Engineer: The target is a cyclic nucleotide-binding domain-containing protein from Oscillatoriales.
Target sequence: MNKALFILSQLNTDDVEWMIEKGRLVTIPANTTLIREGEKINALYLVVRGSLSVFIEPMGHREEIAWIWRGEIVGEISFIDDRPTLASVRAVEDTIVLAISRVELMSKIQKDLGFASRFYRGISMILTHRMRDTVQRLGYHQELETIEAEDVDDDINPAMLENLELAVAKLNWLMESVMN
Starting binder, a 74-residue minibinder: GPSLREAFRKIAGSAKTVRSLQRAVEESDLSDDEKDIAFFFIDYASQRVNGKGNFKEVLTRALRYLKKFERYRQ

Predicted structure:
Amino acid sequence: MNKALFILSQLNTDDVEWMIEKGRLVTIPANTTLIREGEKINALYLVVRGSLSVFIEPMGHREEIAWIWRGEIVGEISFIDDRPTLASVRAVEDTIVLAISRVELMSKIQKDLGFASRFYRGISMILTHRMRDTVQRLGYHQELETIEAEDVDDDINPAMLENLELAVAKLNWLMESVMN
Amino acid sequence: GPSLREAFRKIAGSAKTVRSLQRAVEESDLSDDEKDIAFFFIDYASQRVNGKGNFKEVLTRALRYLKKFERYRQ
Repeated sequence: MNKALFILSQLNTDDVEWMIEKGRLVTIPANTTLIREGEKINALYLVVRGSLSVFIEPMGHREEIAWIWRGEIVGEISFIDDRPTLASVRAVEDTIVLAISRVELMSKIQKDLGFASRFYRGISMILTHRMRDTVQRLGYHQELETIEAEDVDDDINPAMLENLELAVAKLNWLMESVMN
Repeated sequence: GPSLREAFRKIAGSAKTVRSLQRAVEESDLSDDEKDIAFFFIDYASQRVNGKGNFKEVLTRALRYLKKFERYRQ
């Protein structure tokens, strides 16, 4: 959920309308692989219904590393570094995703610098959040378990708290609009 | 009515893992907006704790974030 809400917190109403217009629903039967490890991702996906499993297969044995619920995205980082995915993604149950093709999204980014700024700012918030978590775990893992009074302000971007309700409203408006 | 934090605590009552907590939220009577807010803070807390290995700390952090969020809205 965090990735989608970080991005939508930065997008305006016109941006969300563009996503509704250009996105396409894709139905993925249960146990169907959406993205294979090592594959170049050709779309940004938002789960509108159902759920996905993110997995790897070391030594031929499937190991799940994350679960993706309704309202979350996959594929966003590829617009920064354009590298193949390190993990596979499959539908755990019958799933509907909103797919925004890479071609459409890159065209929008090139033609609308305001959209580009807002979209990349959202991705930057995702990355900054992950970088701060990594630094804290590497340096303070043991102390985090003993710190009773860890302040919530240190853990949460204040701008995200301010915008969370609106971001959630935009997300649900997007998902409801594409499902009719 | 009950605050989102109070409703979330009740929903979380028997959950033992992050995934079972997320499923309990999804199957609950919360509004779609409330479910999304709860998922946001579960995921946020899970990332801070390295996720699946320390469920009690994830739940404690998510409740603390919800308390902060509700104060901020006032």
Structures and changes in binding alike are computed here; none of them was measured. The first variant carries D36->L, in the binder's third helix. D36 lies against the target's M1 and V168, forms a salt bridge with its R70 and hydrogen-bonds to its N172. Does D36->L reduce the binder's affinity for the target?

Analyst: No, it is predicted to raise it, so L36 joins the baseline. The leucine gives up the salt bridge and the hydrogen bond, and settles against V168, L171 and N172 of the target. Probably a greasy side chain suits V168 and L171 better than a charged one does, enough to outweigh the lost polar contacts. Nearby, the binder's R23 also picks up a salt bridge with the target's E93.

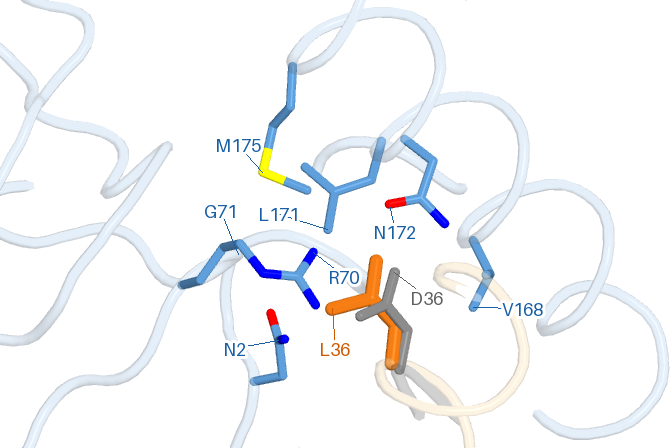
Close-up of D36->L, with the old side chain in gray, the new one in orange and the target's residues, among them R70, V168, L171 and N172, in blue. Each close-up shows one of several predicted models, with close polar atoms joined by dashes; the discussion ignores those that don't recur across predictions.

Engineer: The next variant has two mutations, Q22->K in the binder's second helix and F40->Y in its third. Q22 rests on the target's W69 and hydrogen-bonds to it. F40 sits among the target's L5, M160 and L164. Does the pair compromise binding relative to the baseline?

Analyst: No, the model scores it as an improvement, and both mutations are carried forward. K22 still lies against W69 but loses the hydrogen bond. Y40 keeps M160 and L164, leaves L5 and reaches M1. One plausible reason is that tyrosine keeps the aromatic ring that this greasy patch favors, while K22 keeps its contact with the tryptophan. The two arrived together, so neither can be given the credit. The binder's R61 also gains a salt bridge with the target's D153.

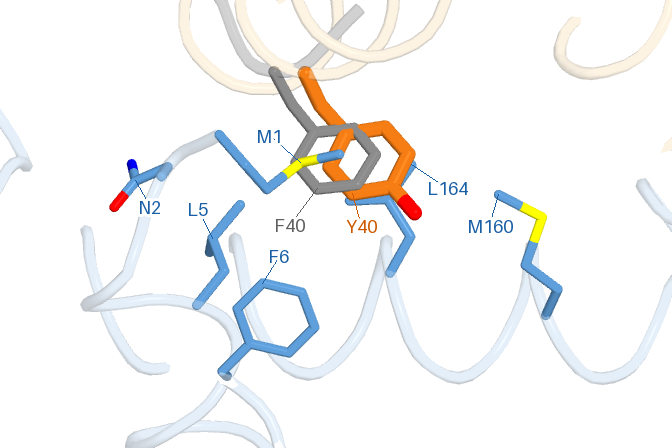
Close-up of F40->Y, with M1, L5, M160 and L164 of the target among the residues drawn.

Engineer: That R61, in the fourth helix, is the next site: R61->H. In the baseline its only listed contact is the salt bridge with the target's D153. Suppose someone swapped in the histidine. Would that be an upgrade for binding?

Analyst: No, it is more of a wash by prediction, so R61 stays. H61 finds no lasting partner on the target, and the binder's Y65 loses its hydrogen bond to D153. However, the binder's K68 now forms a salt bridge with D153. Perhaps one basic residue can stand in for another around this acid.

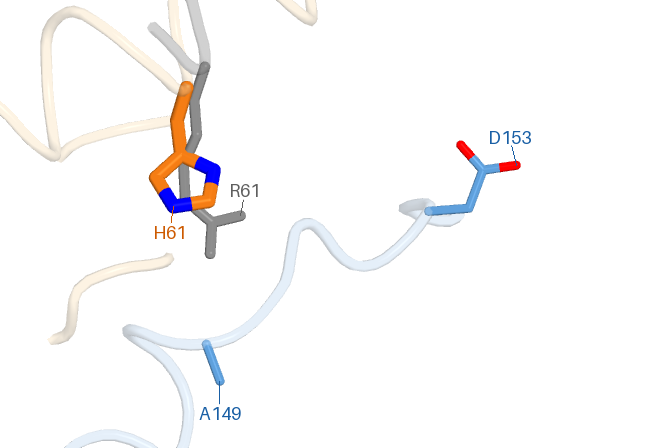
Close-up of R61->H, with the target's A149 and D153.

Engineer: Now R19->K, in the second helix. R19 pairs with the target's E64 in a salt bridge and lies against its W67 and W69. Does the mutation leave binding unchanged?

Analyst: Yes, unchanged as far as the prediction can tell, and the baseline keeps R19. K19 holds the salt bridge with E64 and the contact with W67, and gives up only W69. The likely reason is simple: lysine carries the same positive charge, which seems to be what E64 asks for.

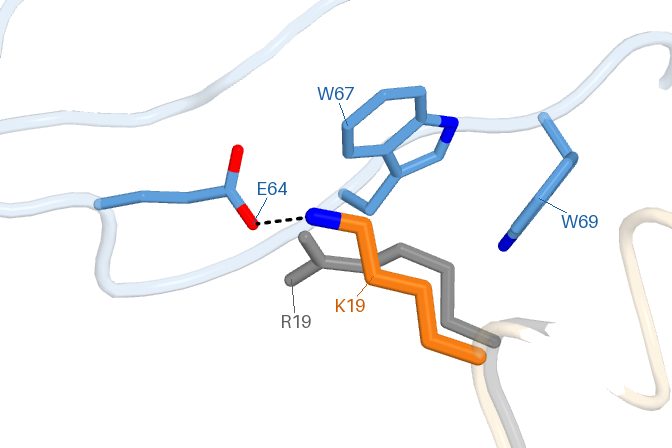
Close-up of R19->K, with the target's E64, W67 and W69.

Engineer: K52->H is in the loop between the third and fourth helices. K52 touches the target's H141 and nothing else. What is your best estimate: does the mutation strengthen, weaken or preserve binding?

Analyst: It preserves it, by this estimate, and K52 stays in the baseline. H52 makes no lasting contact with the target. Two polar contacts elsewhere also disappear, the binder's D32 with the target's R70 and the binder's K68 with the backbone of D153. The flat result suggests that K52 contributes little, as might be expected of a side chain with a single neighbor.

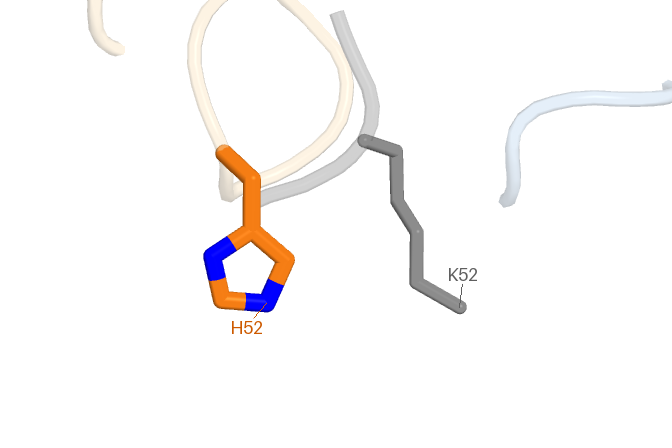
Close-up of K52->H, with the old binder laid onto the new pose and no target residue close enough to be drawn.

Engineer: Next, R48->K in the third helix together with K52->R in the loop. R48 has salt bridges with the target's D153 and D155, and it leans on V152 and hydrogen-bonds to that residue's backbone. K52 again has only H141. Does this pair reduce the binder's affinity for the target?

Analyst: No, the prediction leaves it as is, and neither mutation is kept. K48 retains the salt bridge with D155 but drops D153 and V152, while R52 only grazes the target's R137. The preserved positive charge at 48 may be enough for this acidic stretch.

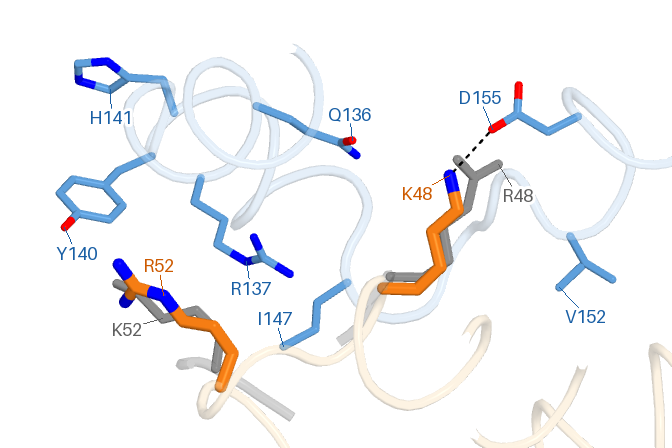
Close-up of R48->K and K52->R, with H141, V152 and D155 among the target residues drawn.

Engineer: K52->R returns, this time with R23->Q in the second helix. R23 lies against the target's W69 and forms a salt bridge with its E93. K52 still has H141. Does this variant compromise binding relative to the baseline?

Analyst: Yes, it is predicted to compromise it, so both mutations are dropped. Q23 stays on W69 but loses the salt bridge with E93, since glutamine has no charge to offer. R52 makes only marginal contact with the target's E145. K52->R was also part of the previous variant, which held level, so suspicion falls on R23->Q. It was never tried alone, though, so that remains an inference.

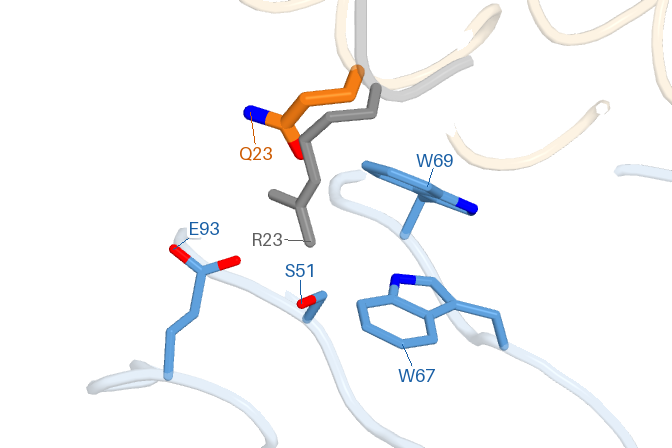
Close-up of R23->Q, with the target's S51, W67, W69 and E93.

Engineer: Two mutations in the fourth helix now, R61->P and F69->L. R61 has its salt bridge with the target's D153, and F69 lies along the target's E165. Suppose someone swapped in both. Would that be an upgrade for binding?

Analyst: No, a downgrade by prediction, and the baseline stands. P61 touches nothing lasting on the target. L69 keeps E165 and even adds L161. Losing the arginine's contact was tolerated when histidine replaced it, so the proline itself may be the trouble, because proline tends to disrupt a helix. The pair was not separated, so F69->L can't be cleared.

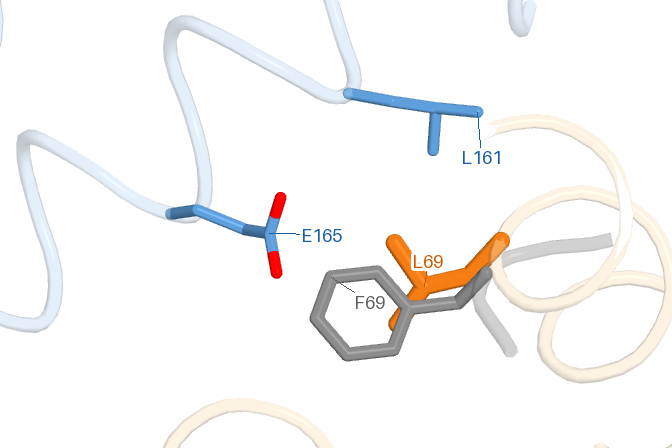
Close-up of F69->L, with the target's L161 and E165.

Engineer: I37->A is a single mutation in the third helix. I37 rests on the target's V168. Does it leave binding unchanged?

Analyst: No, predicted binding goes down, and I37 stays. A37 scarcely reaches V168. The binder's Y44 and F69 pick up greasy contacts elsewhere, but these evidently don't compensate. The likely cause is lost bulk: alanine is too small to fill the space isoleucine occupied against the valine.

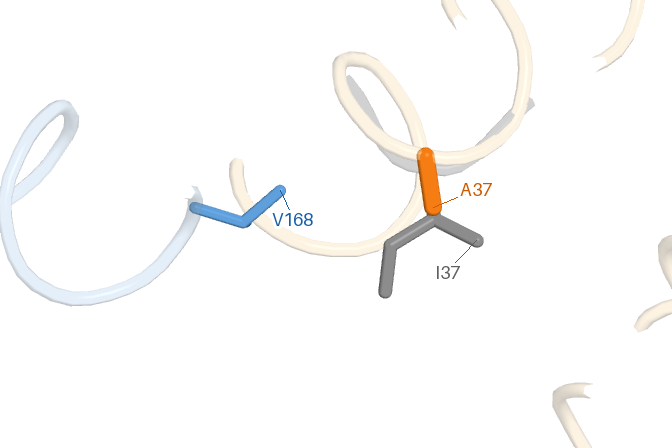
Close-up of I37->A, with the target's V168.

Engineer: G53->P is in the loop before the fourth helix, at a residue with no lasting contact with the target. Does it strengthen, weaken or preserve binding?

Analyst: It preserves it, by this estimate, so G53 remains. P53 makes no lasting contact either. The binder's R61 and Y65 lose their polar contacts with the target's D153, while N50 gains L144. A residue facing away from the target probably has little direct say in binding.

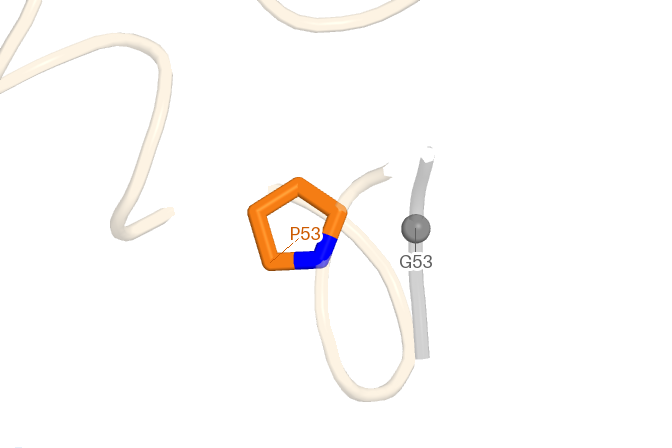
Close-up of G53->P, with no target residue close enough to be drawn.

Engineer: Next come F39->M and F41->Y, both in the third helix. F39 sits on the target's W69, and F41 on its L164. Does this pair reduce the binder's affinity for the target?

Analyst: No, it is predicted to leave it as is, and the baseline keeps both phenylalanines. M39 still covers W69, and Y41 still covers L164. Each replacement is large and mostly nonpolar, which may be all these two spots require.

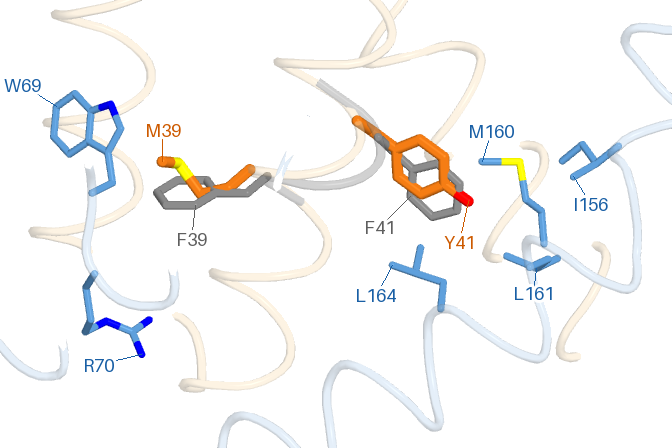
Close-up of F41->Y and F39->M, with W69 and L164 among the target residues drawn.

Engineer: D33->A, near the start of the third helix. D33 touches the target's V168 and hydrogen-bonds to its N172. Does it compromise binding relative to the baseline?

Analyst: No, by prediction it matches the baseline, which still keeps D33. A33 makes only faint contact with V168 and N172, and the hydrogen bond is gone. That bond may be worth little overall, and the binder's L36 gains a contact with the target's M175 that could offset some of the loss.

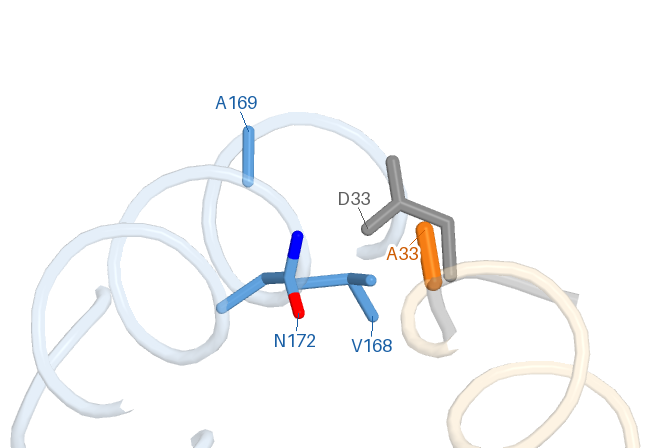
Close-up of D33->A, with the target's V168, A169 and N172.

Engineer: D43->W, further along the same helix. D43 touches the target's M1 and sits near its E72, an unfavorable pairing of like charges. Suppose someone swapped in the tryptophan. Would that be an upgrade for binding?

Analyst: No, a downgrade in the model's view, so D43 stays. W43 keeps M1, adds F6 and H129, and removes the clash of charges, so the contacts at this position don't explain the result. Contacts do vanish elsewhere, including those of the binder's R19 with W69 and of its E26 and D32 with R70. Tryptophan's sheer size may cost more than it gains here, but that is a guess.

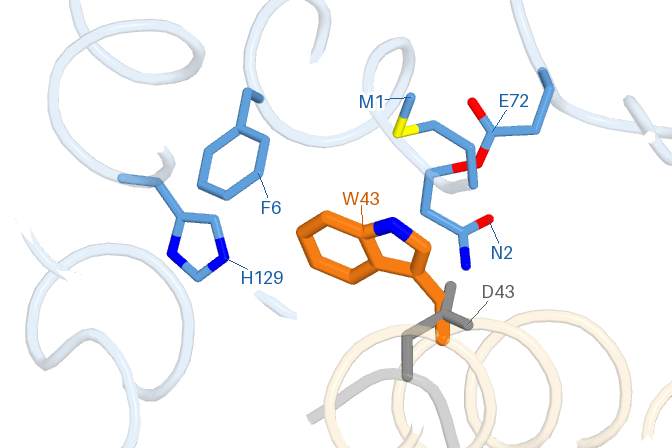
Close-up of D43->W, with the target's M1, N2, F6, E72 and H129.

Engineer: K22->I in the second helix, together with R48->K in the third. K22 lies on the target's W69. R48 has its salt bridges with D153 and D155 and its contacts with V152. Does this variant leave binding unchanged?

Analyst: Yes, unchanged by prediction, and neither mutation is adopted. I22 covers both W67 and W69, while K48 trades its old partners for a salt bridge with the target's D133. Isoleucine is a natural match for tryptophan, and lysine still offers a positive charge to a nearby acid, which may be why the pair holds level.

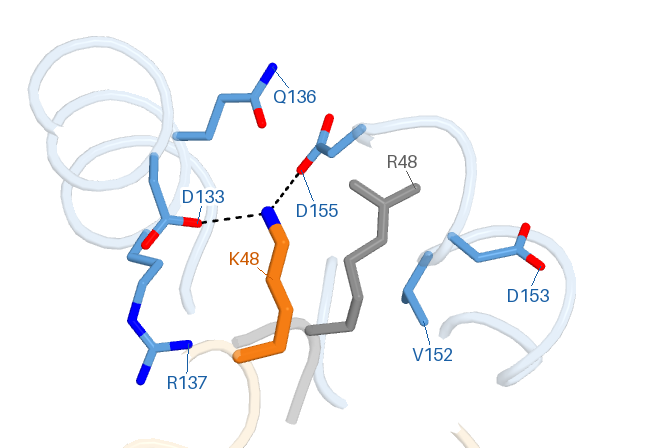
Close-up of R48->K, with D133, V152, D153 and D155 among the target residues drawn.

Engineer: Y72->D, near the end of the fourth helix. Y72 touches the target's L161 and E162 and hydrogen-bonds to its E165. Does it strengthen, weaken or preserve binding?

Analyst: It preserves it, by this estimate, and Y72 stays. D72 has no lasting contact with the target, and the binder's R61 and Y65 also let go of D153. The contacts would suggest a loss, so they don't account for the result. The binder's R48 does gain a salt bridge with D133, which may help a little.

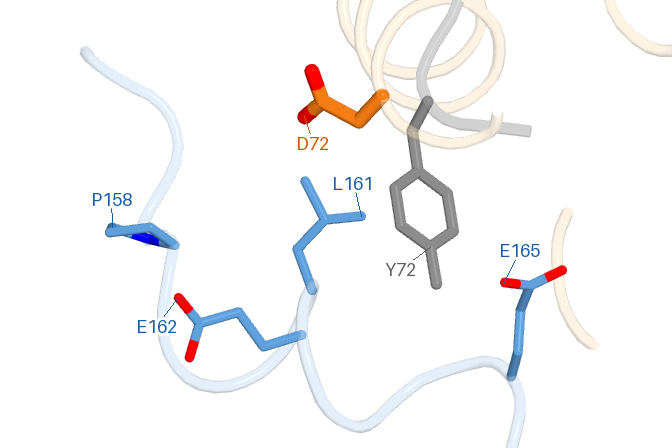
Close-up of Y72->D, with the target's P158, L161, E162 and E165.

Engineer: K52->A, back in the loop, where K52 touches H141. Does it reduce the binder's affinity for the target?

Analyst: No, the prediction leaves it as is, and the baseline is unchanged. A52 touches nothing on the target. With histidine also neutral here, the lysine's one contact seems dispensable.

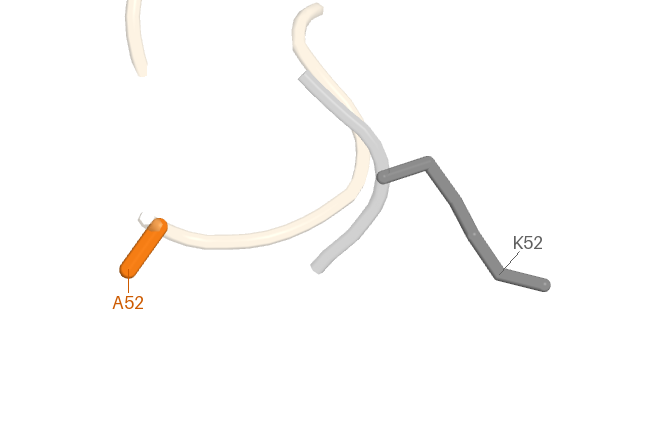
Close-up of K52->A, with the old binder laid onto the new pose and no target residue close enough to be drawn.

Engineer: Which design stands as the best overall?

Analyst: The one carrying D36->L, Q22->K and F40->Y, predicted to bind far better than the start.
Final design: GPSLREAFRKIAGSAKTVRSLKRAVEESDLSDDEKLIAFYFIDYASQRVNGKGNFKEVLTRALRYLKKFERYRQ

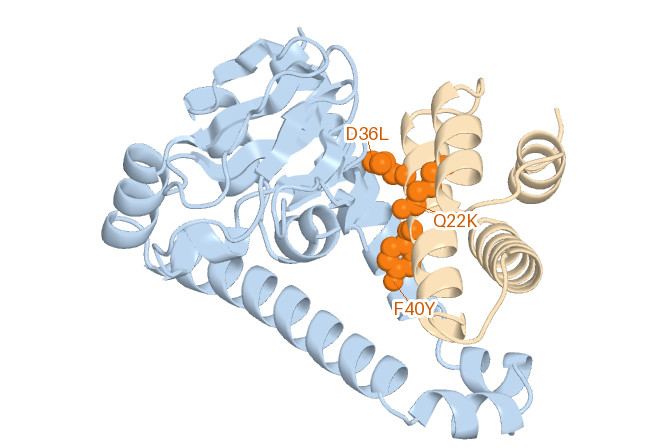
The whole final complex, with the target in pale blue, the binder in pale orange and the side chains that differ from the start as orange spheres.

Engineer: So what does this target want from a binder?

Analyst: The predictions favor a greasy third helix at the center. Position 36 does better with leucine than with aspartate, against V168 and L171 of the target. Position 37 needs bulk against V168, so avoid trimming it to alanine. Position 40 suits an aromatic residue beside M160 and L164; tyrosine arrived with a gain, though one shared with Q22->K. Positions 39 and 41 accept other large side chains, at least as a pair.

Around that core, basic residues face the target's acids. Position 19 works with arginine or lysine opposite E64, and position 48 seems to accept either near D133, D153 and D155. Keeping arginine at 23, opposite E93, looks prudent, though its loss was only tested alongside K52->R. Position 22 can be lysine or, apparently, isoleucine over W69.

Avoid tryptophan at 43, and be wary of proline at 61, where histidine is tolerated; the proline was only tested with F69->L. Positions 33, 52, 53 and 72 look forgiving, so they are reasonable places to change for other reasons. A contact in the model is not proof of its value: several vanish here with no predicted cost.